User: The target is an isochorismatase-like domain-containing protein from Butyrivibrio.

Target sequence: MSLALIVIDIQEKYMDKYDMGLVDRVNARIREAEKSGMEVIYVMNSGKNEHDPEYKLADKLFLVSNCIYEKHFPSAFTSERFVGLLDSKSIREIELIGIDGSSCVAKTALDGVKKGYDVTVNLNCVSSINDKIFNETIKRMAEEGIKIIR

Starting minibinder: MDEEKLRAALDEIMGLRFSEETIDQVHNIIVAAADLSTEAIMQKIHDQLPPDLVHQFFDIELAIEELKEEDRQ

The two are predicted to dock like this:
């Protein structure tokens, strides 16, 4: 069973509202995943048009694969291409990192569990604009069978 | 739907990133469409607001569901 690291919405336009160290921690995790032979997959929020340069991935983000998918809703599982990649590689275990912890990360995690994936959320590499809401979201994710690691 | 509770929730969810004008827009869509399903309300928001709202979208959805549940009690 293949394990994948899913990097969610680490896009240049969003980063100044989140923890300044987040991209560095995300990059460190990507390097570890690459060395371990994990699939590294990127998911990003789309602009009005596909491939909108305003919505580009963060300049500092370490890119180790060409598996990059756009979504229009919080959950990465709304992207048919993303789901198709997971199926084609027989990926059933996923680790989620990125932003926002209370929306795109959480909804993807919850959808993943509902679809039978083994889902881990790595809090060291997740950030949310609202810590109070995010703390409640973490509890909800844990209750639904999502593995929470730091 | 309790509009005062709704606005307080939207302020908490959106206030760190979005202008009062944008929060007003979301509030007005929800109030105007309150009789519709949460899914339909969220689609109207998605259609009219910037894509960047995606990062607060699930929180907004949950707030709407909580307020609708309170109305049914």
């Amino acid at each position: 069973m293949s394990l994948a690291l899913i990097v969610i919405d680490i896009q240049e336009k969003y980063m100044d509202k989140y923890d300044m160290g987040l991209v560095d921690r995300v990059n460190a995790r990507i390097r570890e995943a690459e060395k371990s032979g994990m699939e590294v997959i990127y998911v990003m929020n789309s602009g009005k048009n596909e491939h909108d340069p305003e919505y580009k991935l963060a300049d500092k983000l370490f890119l180790v694969s060409n598996c990059i998918y756009e979504k229009h809703f919080p959950s990465a599982f709304t992207s048919e291409r993303f789901v198709g990649l997971l199926d084609s590689k027989s990926i059933r275990e996923i680790e989620l990192i990125g932003i926002d912890g209370s929306s795109c990360v959480a909804k993807t995690a919850l959808d993943g569990v509902k679809k039978g994936y083994d889902v881990t959320v790595n809090l060291n590499c997740v950030s949310s604009i609202n810590d109070k809401i995010f703390n409640e979201t973490i509890k909800r994710m844990a209750e639904e069978g999502i593995k929470i690691i730091r | 739907m309790d509009e005062e509770k709704l606005r307080a929730a939207l302020d908490e969810i959106m206030g760190l990133r979005f202008s009062e004008e944008t929060i007003d827009q979301v509030h007005n869509i929800i109030v105007a469409a309150a009789d519709l399903s949460t899914e339909a309300i969220m689609q109207k928001i998605h259609d009219q607001l910037p894509p960047d709202l995606v990062h607060q979208f699930f929180d907004i959805e949950l707030a709407i569901e909580e307020l609708k549940e309170e109305d049914r009690q």

Reply: All structures and binding effects here are computational predictions, not experimental measurements.

User: What does I13L do to the binder?

Reply: I13L is predicted to bind much worse than the start. In helix 1, I13 only grazes target I133, whereas leucine rests against it. Binder R17 gains a hydrogen bond to target Y18, but binder F57 loses its backbone hydrogen bond to target S103. The closer local fit may disturb the interface elsewhere.

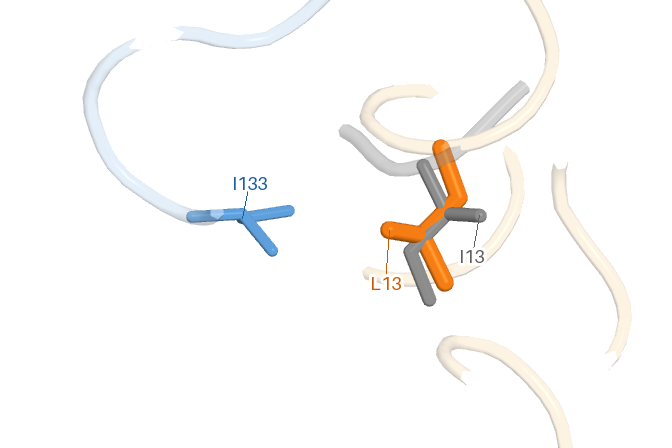
I13L beside target I133, with the old side chain gray, the new one orange and target residues blue. Only one of the repeated predictions is pictured each time, with dashes for its possible hydrogen bonds; the discussion ignores those that don't recur across predictions.

User: How about V54I, in helix 4?

Reply: Predicted binding is essentially unchanged, so the start remains the current lead. Like valine, isoleucine nestles among target N45, F73, P74 and C104 and makes a backbone hydrogen bond to S103. The pocket seems to accept an extra carbon without rewarding it.

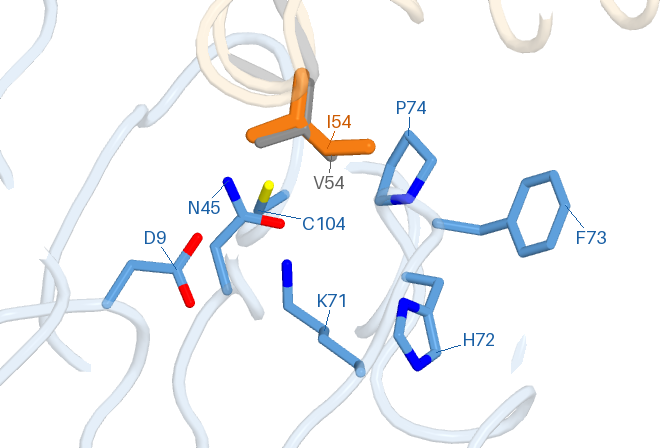
V54I among target N45, F73, P74 and C104.

User: What happens with R17V/F57M?

Reply: This mutant is predicted to bind better and becomes the current lead. Valine keeps the loop's contact with target I129. In helix 4, methionine still touches target P74, though the backbone hydrogen bond to S103 goes. Elsewhere, binder E61 gains a salt bridge to target K107, and binder L62 meets target R140. Helix 4 may be settling more favorably, but neither mutation can be credited alone.

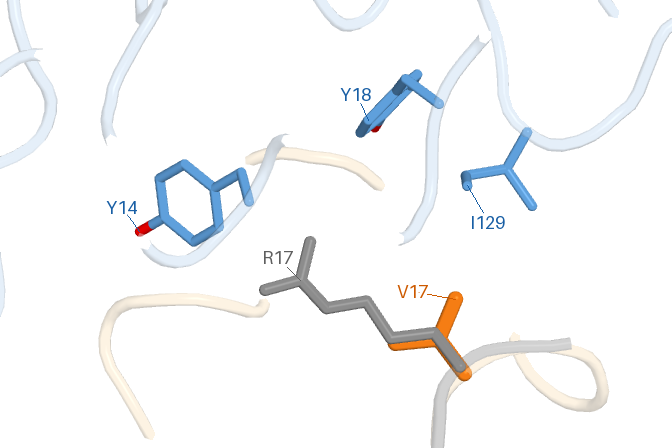
R17V near target Y14, Y18 and I129.

User: And V54H on that background?

Reply: Predicted binding is far weaker. Histidine adds hydrogen bonds to target N45 and the H72 backbone and stays against F73 and P74, but gives up valine's contact with C104. Burying a larger polar ring here probably costs more than those bonds repay.

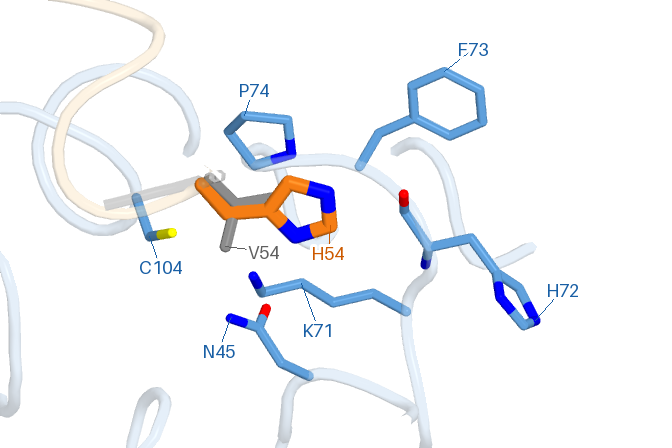
V54H with target N45, H72, F73, P74 and C104.

User: What does P51N do?

Reply: It is predicted to be harmful. Proline lies against target G47 and Y55. Asparagine trades these contacts for one with target S46 and hydrogen bonds to the S46 and G47 backbone, keeping the backbone bond to N45. Proline's rigid ring may suit the beginning of helix 4 better than a flexible polar side chain.

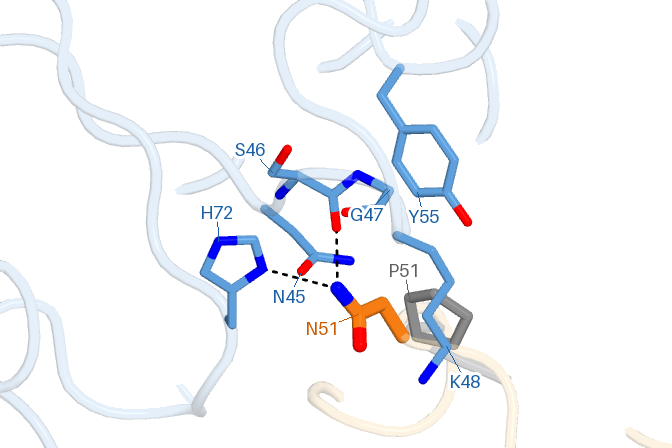
P51N near target N45, S46, G47 and Y55.

User: How does E12R/L16I fare?

Reply: The pair is predicted to bind worse. In helix 1, E12 forms a salt bridge with target K132, makes a backbone hydrogen bond to N130 and leans on I133, while arginine merely brushes N130. In the loop, isoleucine preserves leucine's contact with target I129. The charge reversal is the likelier cause, although this mutant does not separate the two.

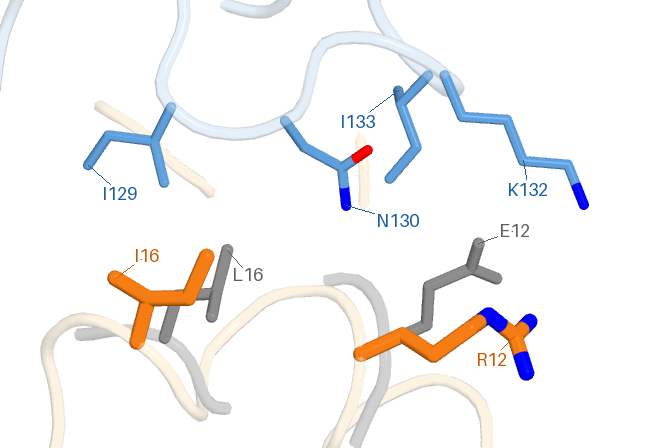
E12R/L16I with target I129, N130, K132 and I133.

User: And E12K alone?

Reply: E12K is predicted to bind much worse than the current lead. Lysine has no lasting contact with the target, the binder shifts position, and binder V54 loses touch with target P74. Both positive replacements forfeit the salt bridge to target K132, suggesting that the glutamate helps hold the binder in place.

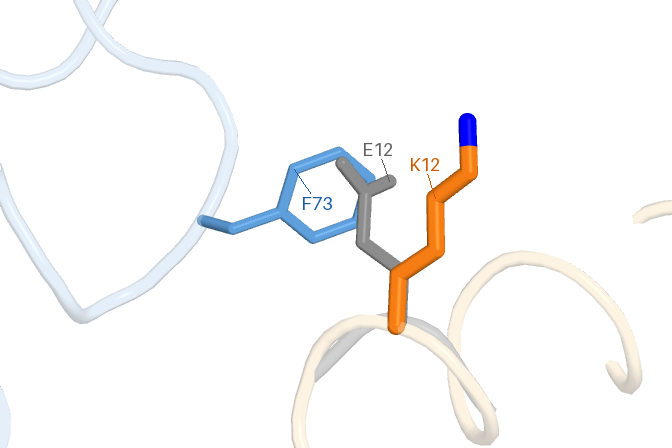
E12K with target F73, the old binder superimposed on the new pose.

User: What about V17Y in the loop?

Reply: Predicted binding is weaker. Tyrosine retains valine's contact with target I129 and also reaches target K17, but neighboring binder L16 comes away from I129. The bulky ring may gain its contact at the expense of the loop's fit.

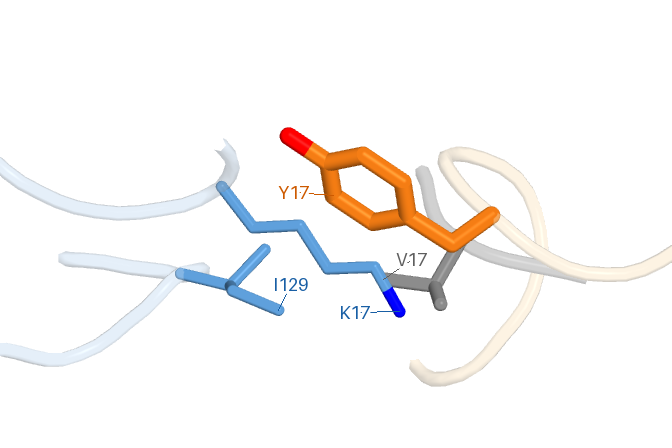
V17Y beside target K17 and I129.

User: What comes of H46F/E61W?

Reply: This combination is predicted to be very harmful. In the current lead, H46 in helix 3 hydrogen-bonds to the target H72 backbone and touches F73, while E61 pairs with target K107. Phenylalanine cannot make that side-chain bond, nor tryptophan that salt bridge. The mutant cannot be placed reliably on the target, so its contacts are unknown.

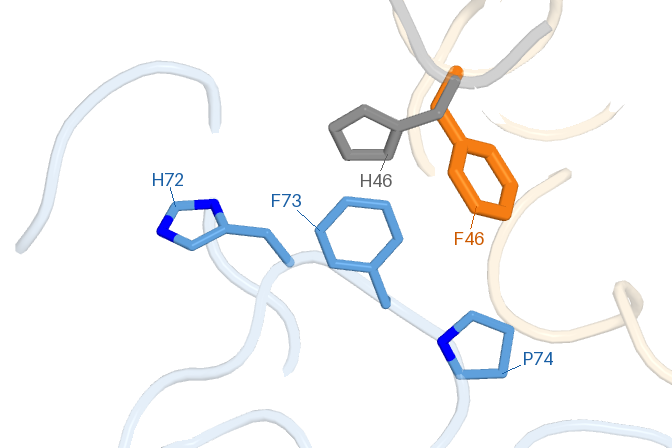
H46F overlaid on the earlier design's pose, near target H72, F73 and P74.

User: And H46Y by itself?

Reply: It is predicted to be harmless but no improvement, so H46 stays. Tyrosine keeps the contact with target F73, touches and hydrogen-bonds to H72, and adds a backbone bond to K48, which binder P51 now also meets. An aromatic ring with a polar group seems sufficient here. That hints at E61W as the trouble in the previous mutant, though phenylalanine's lack of a hydroxyl could matter too.

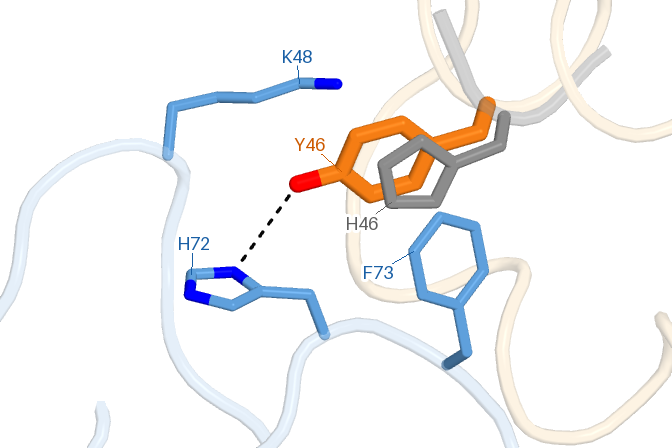
H46Y with target K48, H72 and F73.

User: What does D59Q do in helix 4?

Reply: Predicted binding is stronger, and D59Q joins R17V/F57M in the current lead. Aspartate hydrogen-bonds only to target S102. Glutamine bonds to the S102 backbone and to T137 while lying against S102 and I133, and binder V17 also picks up target K17. The longer, neutral side chain apparently spans a gap to the target helix that aspartate cannot.

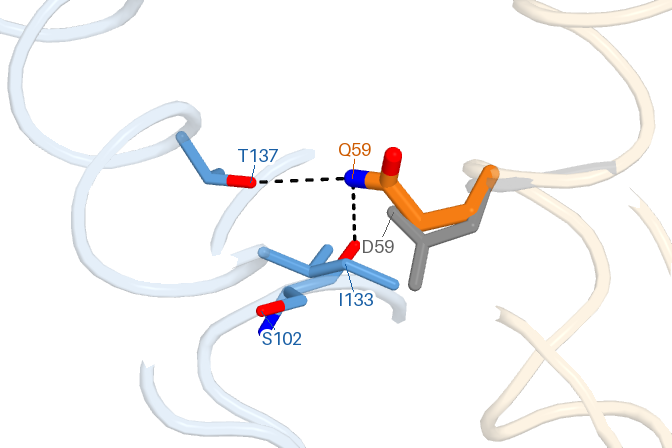
D59Q among target S102, I133 and T137.

User: How about L62A?

Reply: L62A is predicted to bind worse. Leucine extends from helix 4 to target R140, whereas alanine makes no persistent contact. Arginine's long side chain offers a surface for nonpolar packing despite its charge, and a methyl group is probably too short to reach it.

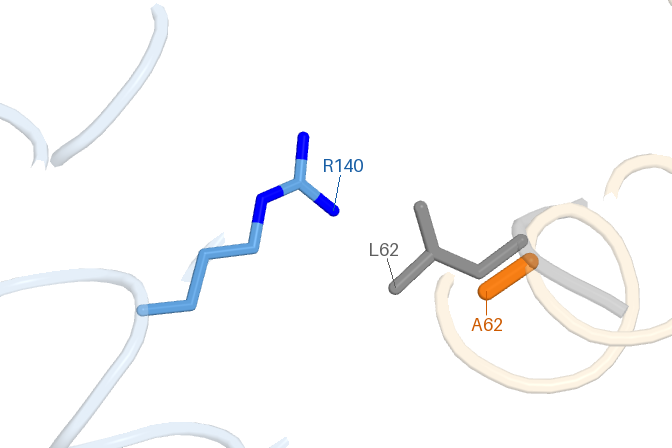
L62A opposite target R140.

User: What happens with I13F/M57F?

Reply: Together they weaken predicted binding. F13 sits against target I133, which isoleucine hardly reaches, and the restored F57 touches target P74 just as methionine does. Binder F58 also gains target R140, so the contacts do not explain the decline. As with I13L, more contact at position 13 brings no predicted benefit, though either mutation could be responsible here.

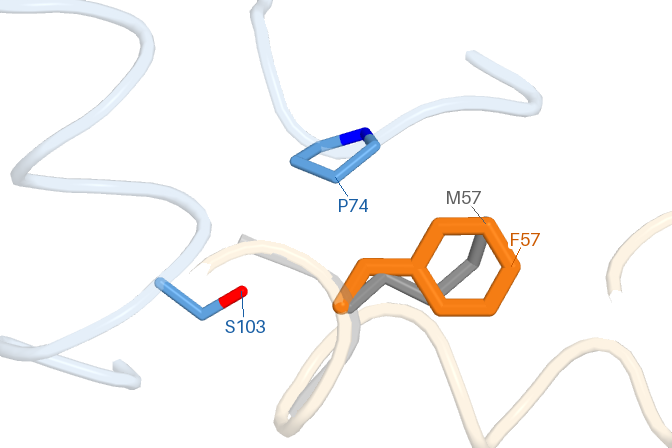
M57F near target P74 and S103.

User: What about H55M/F58N?

Reply: This mutant is predicted to bind far worse. In the current lead's helix 4, H55 hydrogen-bonds to target D9 and fits against Y14, I99 and D100. Binder F58 covers target S103, A106, K107 and L110, with a backbone bond to S103. No dependable bound arrangement emerges for the mutant. Losing histidine's polar ring, phenylalanine's broad nonpolar face, or both could account for that.

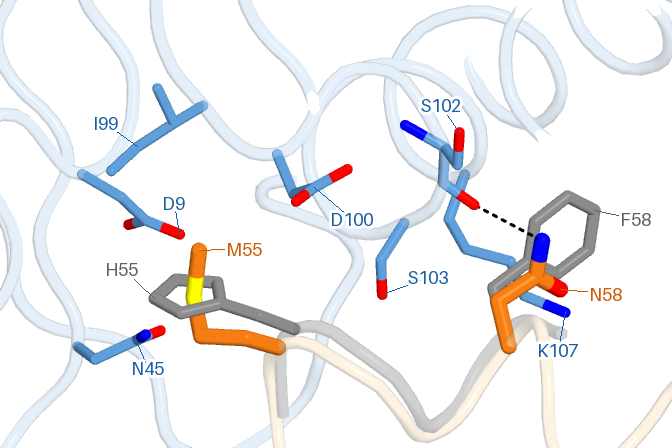
H55M/F58N with target D9, I99, D100, S103 and K107.

User: And E12W/F58T?

Reply: Predicted binding is much weaker. The binder's placement is again too uncertain to assign new contacts. Tryptophan lacks the charge that pairs E12 with target K132, and threonine is probably too small to replace F58 over target A106, K107 and L110. Their separate effects remain unresolved.

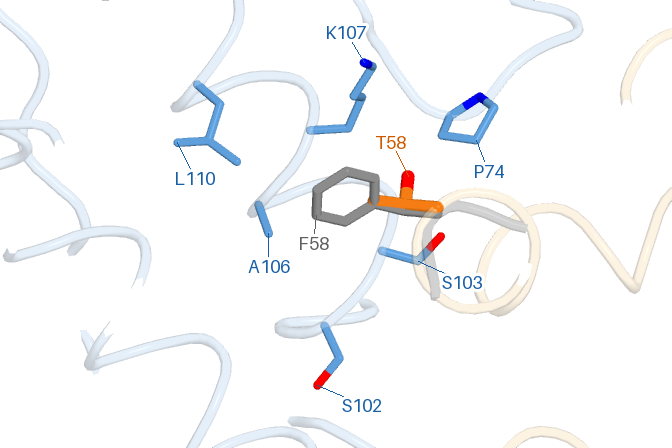
F58T overlaid on the earlier design's pose, with target S103, A106, K107 and L110.

User: How does V17Q/H55V fare?

Reply: It is predicted to bind worse. Glutamine keeps target I129 and exchanges the contact with target K17 for a hydrogen bond to Y18. Binder V55 makes only a backbone bond to target S103, giving up histidine's contacts with D9, Y14, I99 and D100. Binder V54 gains target H72 and binder Q56 bonds to target D100, but binder P51 loses its bond to target N45 and binder D52 parts from target Y14. The losses cluster around position 55, which suggests, without proving, that H55V is the costlier mutation.

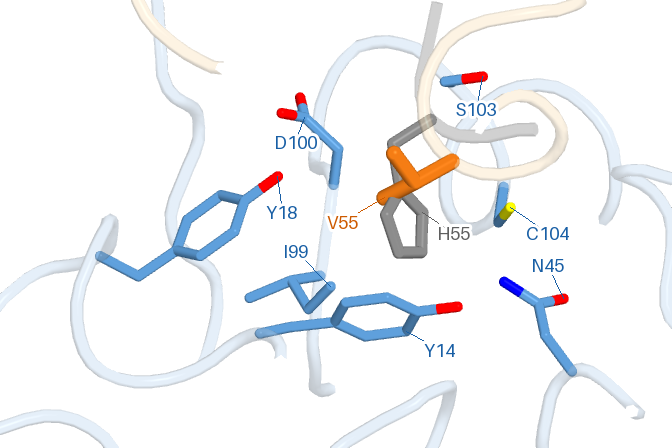
H55V among target Y14, I99, D100 and S103.

User: Which design ranks highest overall?

Reply: The R17V/F57M/D59Q mutant, which is predicted to bind much better than the start and has a confidently modelled interface.

Its sequence: MDEEKLRAALDEIMGLVFSEETIDQVHNIIVAAADLSTEAIMQKIHDQLPPDLVHQMFQIELAIEELKEEDRQ

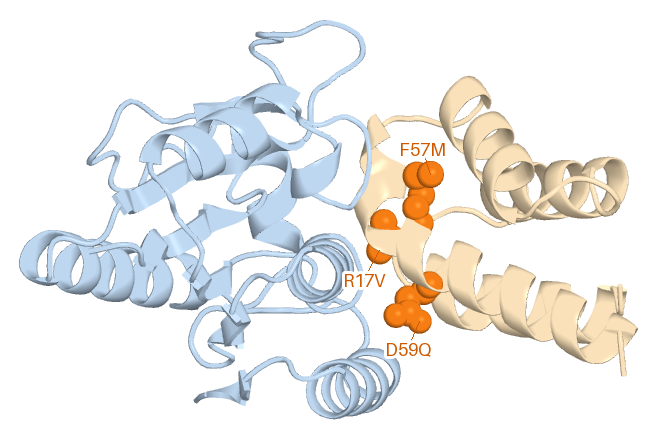
The whole complex, with the target pale blue, the binder pale orange and the R17V/F57M/D59Q side chains as orange spheres.

User: What does this target want from a binder?

Reply: The predictions favor an interface centered on binder helix 4, with proline at 51, valine or isoleucine at 54, glutamine at 59 to reach target T137, and leucine at 62 against target R140. They also support keeping H55 by target D9 and F58 over target A106 and L110, although that evidence comes from double mutants. Binder D52 and E61 supply modelled salt bridges to target K13 and K107.

Outside that helix, they favor glutamate at 12 facing target K132 and histidine or tyrosine at 46 by target H72. Binder V17 and M57 are favored as a pair. They argue against positive charge at 12, leucine at 13, tyrosine at 17, asparagine at 51, histidine at 54 and alanine at 62. Extra hydrogen bonds appear worthwhile only where the existing packing survives.